User: The target is a DUF2058 family protein from a Pseudomonadota bacterium, possibly just one domain of it, and the binder is a nanobody.

Target: MNLRDQLIKSGLATKEQAKRAERTLTKTQHQKSLEARQKKSDAALAEAEEKARLENELDEKHAEAKTKARDAQLIVQRTIDILTRGALNDPKAKDSYFFSMPDGQIAKIQVNEWQTMQLAAGHLAIAFLEGETQFVLISVENAEKVMQYHPHAIVCLHRPGKP

Starting design: QVKLEESGGGLVQAGGSLRLSCAASERTVSRYQMAWFRQAPGAEREFVAVIGGSGGYTYYADSVKGRFTISRDNAKVTVYLQMNNLKREDTAVYFCAVSELLIILPEEELYQYWGQGTQVTVSS

How does the design sit?

Model: It uses two loops, numbered here sequentially along the chain. In CDR2, Tyr57 lies against target Met101, Phe128 and Val155, while Ser54 and Thr58 hydrogen-bond to target Gln134 and Asp103. CDR3 covers the target helix around Val76 and reaches target Glu130 and His152. All structures here are computed, so every binding effect is a prediction, not a measurement. The starting design is the current lead.

User: Would valine in place of Gly52, valine in place of Ile104 and glycine in place of Pro106 make the nanobody bind better or worse?

Model: Far worse, by prediction. Ile104 and Pro106 originally rest on target His152, and Gly52 grazes target Glu130. The variant has no reliable placement, so no single mutation can be blamed.

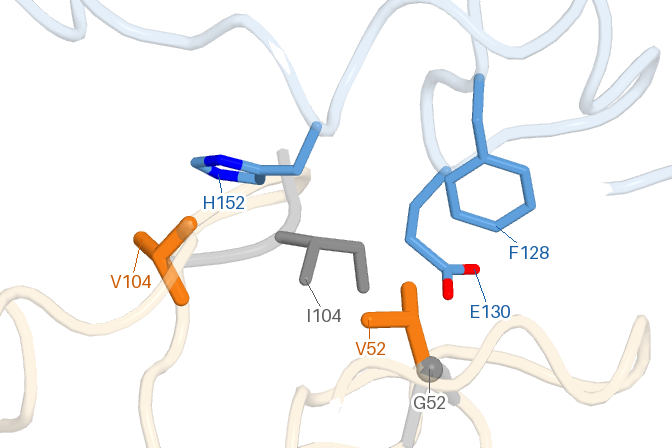
Valines at 104 and 52 overlaid on the lead's pose near target Phe128, Glu130 and His152, with old side chains gray, new ones orange and target residues blue. Only one of the repeated predictions is pictured each time, with dashes for its possible hydrogen bonds; the text counts only contacts that most of the models share.

User: How do threonine in place of Ser54, phenylalanine in place of Tyr57 and alanine in place of Glu109 affect the bound state?

Model: It is predicted to be greatly destabilised, with no dependable pose. Phenylalanine lacks Tyr57's hydroxyl for bonding to the target His152 backbone, and alanine shortens the reach toward target Lys68, but their effects are not separable.

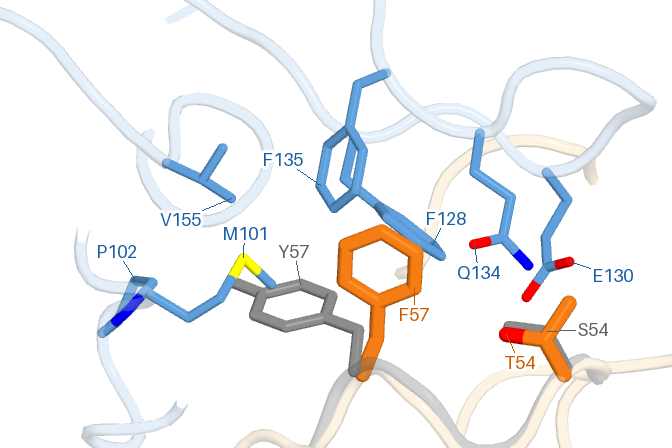
Phe57 and Thr54 overlaid on the lead's pose near target Met101, Phe128 and Gln134.

User: Is lysine in place of Leu105 likely to gain or lose affinity?

Model: A large loss is expected, and the pose becomes uncertain. Leu105 only brushes target Val76, His150 and His152, so a charge may be hard to accommodate at this partly nonpolar spot.

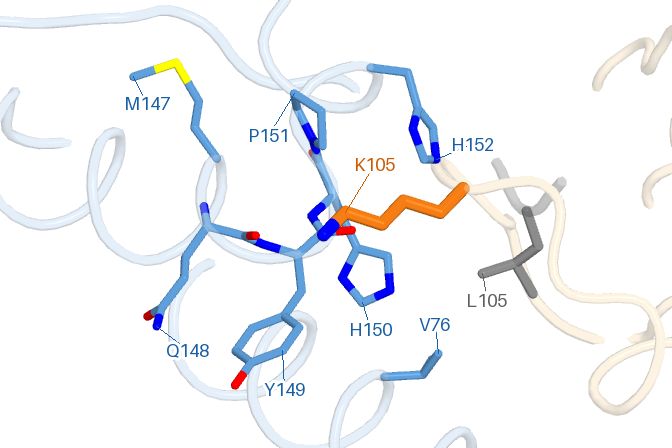
Lys105 overlaid on the lead's pose near target Val76, His150 and His152.

User: Is binding better or worse with arginine in place of Ser54 and tyrosines in place of Leu101 and Ile103?

Model: Much worse in the model. Tyr103 finds new backbone hydrogen bonds, but the pose shifts. Both tyrosines leave target Val76, Arg54 loses serine's bond to target Gln134, and Tyr57 slips off target Met101 and Val155. The new contacts apparently cannot replace the old.

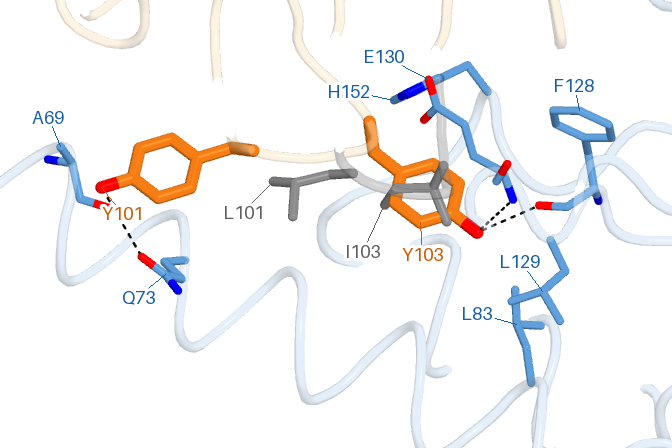
Tyr103 and Tyr101 with target Ala69, Gln73, Phe128 and Glu130.

User: What happens to the complex with leucine in place of Gly52 and isoleucines in place of Leu101 and Leu102?

Model: It is computed to be much less stable, without a convincing pose. In the lead, Leu101 touches target Val76 and Leu102 pairs backbones with target Glu130. Altered branching or bulk at 52 could interfere.

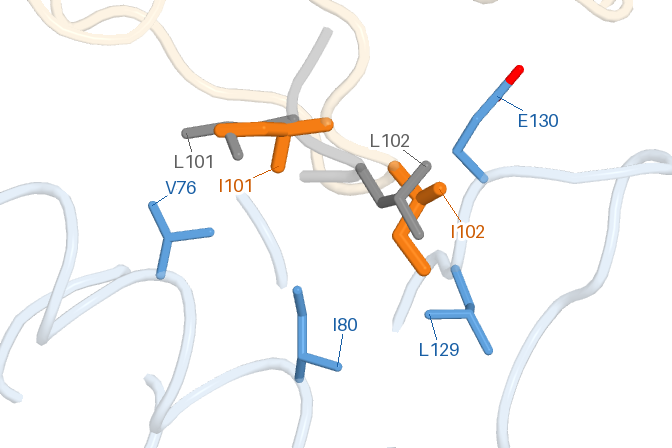
Ile102 and Ile101 with target Val76, Ile80, Leu129 and Glu130.

User: Does arginine in place of Leu110 gain or lose affinity?

Model: It is predicted to lose affinity. Leucine sits against target Ala72, Gln73 and Val76, which arginine merely skims, and Ile103 also leaves Val76. This helix face seems to prefer a nonpolar partner.

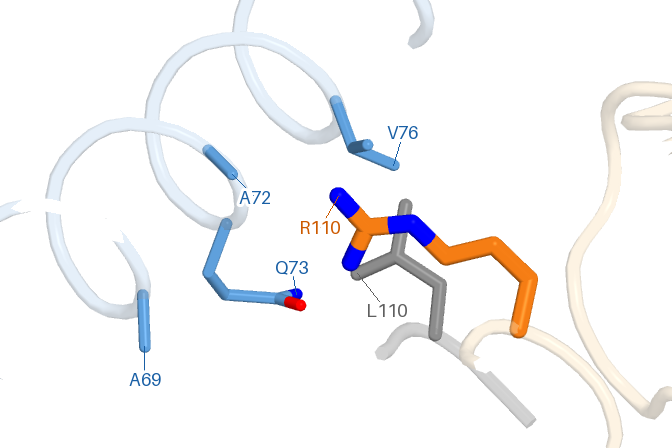
Arg110 with target Ala72, Gln73 and Val76.

User: Would tyrosine in place of Ile104 bind better or worse?

Model: Far worse, the prediction says, with no settled pose. Ile104 fits against target Phe128 and His152, where a large ring probably lacks room.

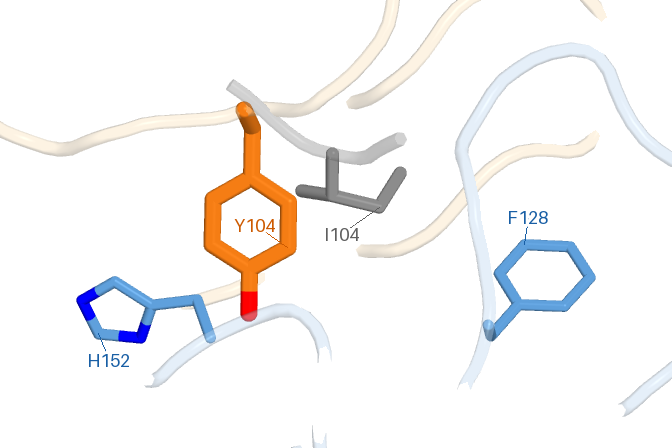
Tyr104 with target Phe128 and His152.

User: How does tyrosine in place of Glu107 affect the bound state?

Model: The modelled complex is strongly destabilised and has no trustworthy pose. Glu107 hardly meets target Tyr149 and His150, so its contacts do not explain this.

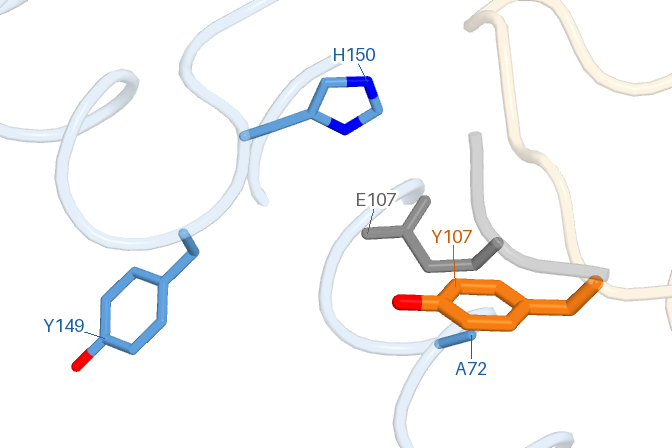
Tyr107 with target Ala72, Tyr149 and His150.

User: What happens to affinity with serine in place of Tyr59, alanine in place of Leu105 and glutamine in place of Glu109?

Model: It is expected to fall. Position 59 and Ile104 both lose hold of target His152, and Ala105 only grazes target His150. Neutral Gln109 loosens from target Lys68 and Ala69. Any of these could contribute.

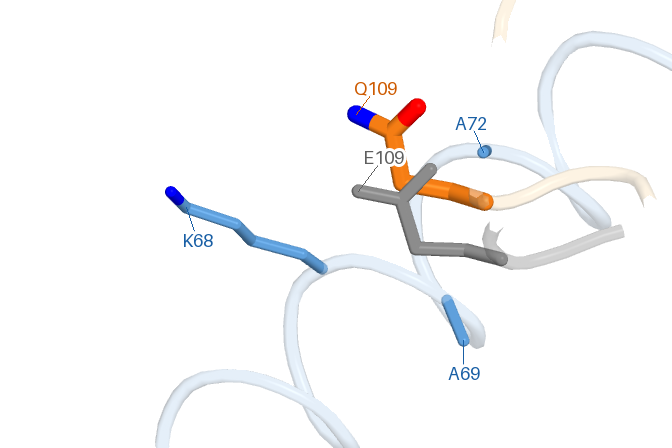
Gln109 with target Lys68, Ala69 and Ala72.

User: Is binding better or worse with glutamate in place of Tyr57, phenylalanine in place of Tyr59 and tyrosine in place of Glu107?

Model: Predicted binding is far worse, with no reliable pose. Glu57 would bring charge to the target's nonpolar Met101 and Phe128, but Tyr107 alone already has a similar effect.

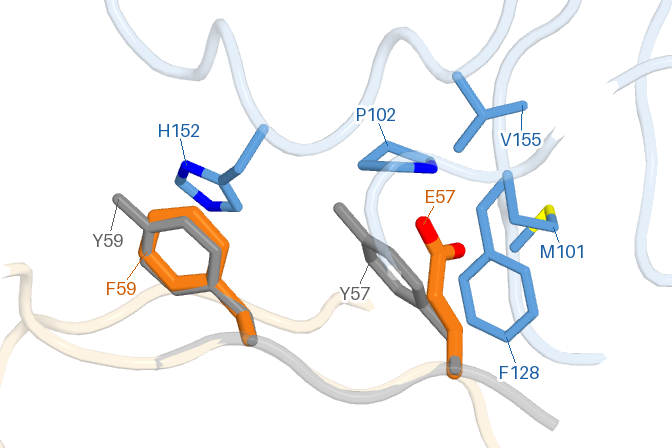
Glu57 and Phe59 overlaid on the lead's pose near target Met101, Phe128 and His152.

User: What does leucine in place of Pro106 do to the bound state?

Model: It is predicted to be stabilised, and this design becomes the current lead. Both residues touch target His152, so the contacts leave the gain unexplained, though releasing proline's backbone constraint may help.

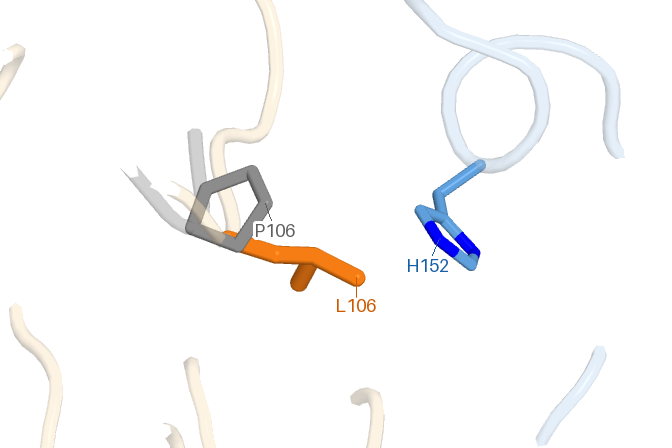
Leu106 with target His152.

User: Do leucine in place of Tyr57, tyrosine in place of Leu101 and proline in place of Leu102 gain or lose affinity?

Model: They gain predicted affinity, and all join the current lead. Leu57 keeps tyrosine's nonpolar contacts without its hydrogen bond. Tyr101 and Pro102 both add contact with target Ile80, Pro102 retains the backbone bond to target Glu130, and Ser54 now bonds to Glu130 too. Fuller coverage of the helix may help, though the credit is shared.

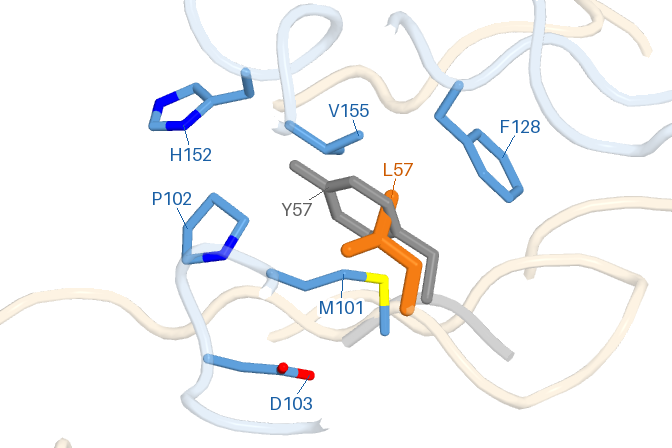
Leu57 with target Met101, Phe128 and Val155.

User: Would threonine in place of Gly52, proline in place of Ile104 and valine in place of Leu105 bind better or worse?

Model: Better in the model, making this design the current lead. Thr52 settles against target Phe128, which glycine only brushed. Pro104 touches target His152 and Ala153 as well as Phe128, while Val105 eases away from target Val76. Together they may fit more snugly around Phe128.

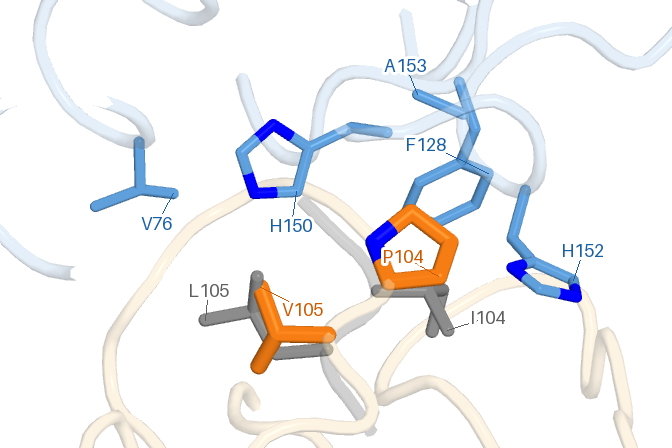
Pro104 and Val105 with target Val76, Phe128, His152 and Ala153.

User: How do alanines in place of Thr52, Tyr59 and Glu107 affect the complex?

Model: Computed stability is about the same, so the current lead stays. Ala52 still touches target Phe128, and Ala59 still touches target His152, though without tyrosine's hydrogen bond. Ala107 has no steady contact. The larger side chains seem dispensable here.

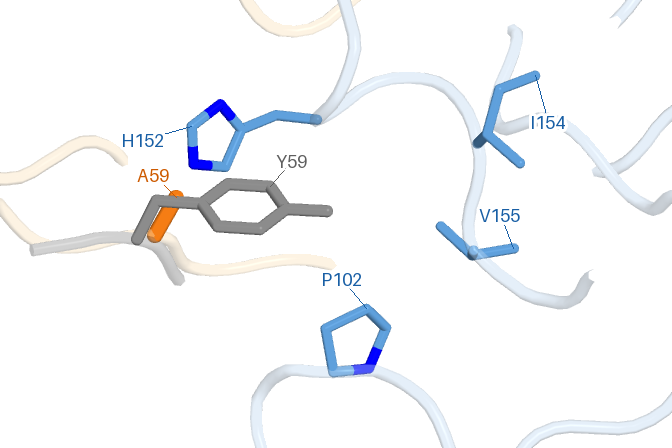
Ala59 with target Pro102, His152 and Val155.

User: Is glutamate in place of Leu106 likely to gain or lose affinity?

Model: Likely neither: predicted affinity holds, and Leu106 stays. Glutamate keeps the contact with target His152 and adds a hydrogen bond, perhaps offsetting the cost of partly burying a charge.

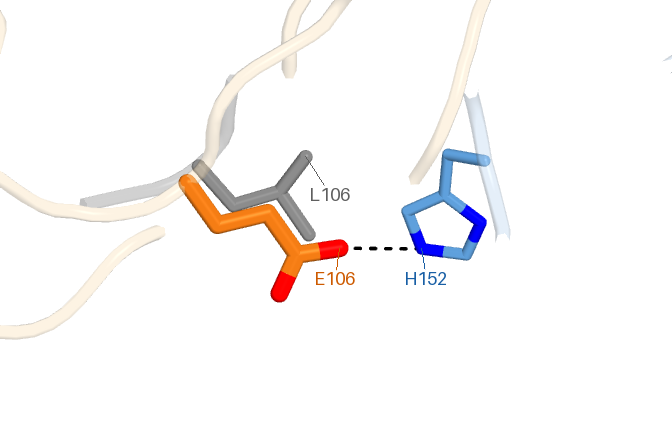
Glu106 with target His152.

User: Which design is best overall?

Model: The one carrying Thr52, Leu57, Tyr101, Pro102, Pro104, Val105 and Leu106. It is predicted to bind far better than the start, with a confidently modelled interface.

Final design: QVKLEESGGGLVQAGGSLRLSCAASERTVSRYQMAWFRQAPGAEREFVAVITGSGGLTYYADSVKGRFTISRDNAKVTVYLQMNNLKREDTAVYFCAVSEYPIPVLEEELYQYWGQGTQVTVSS

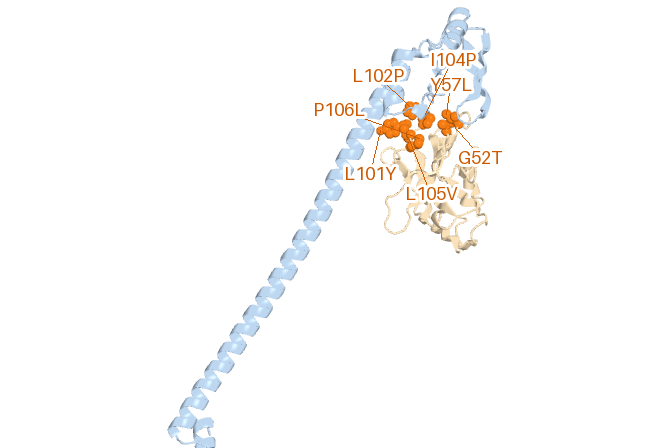
The final complex, with the target pale blue, the binder pale orange and side chains that differ from the start as orange spheres.

User: What does this target want from a binder?

Model: The predictions favor nonpolar coverage of two areas. Binder Tyr101, Pro102, Ile103 and Leu110 cover the target helix around Val76 and Ile80. Leu57, a small residue at 52 and compact Pro104 surround target Phe128. Several of these arrived together, so their individual worth is uncertain.

Polar contacts complete the modelled interface: binder Ser54 with target Glu130 and Gln134, Thr58 with Asp103, the Pro102 backbone with Glu130, and Glu109 in a salt bridge with Lys68. Beside target His152, binder position 106 takes leucine or glutamate. The mutations to avoid, each predicted to weaken binding alone in the starting design, are lysine at 105, arginine at 110 and tyrosine at 104 or 107.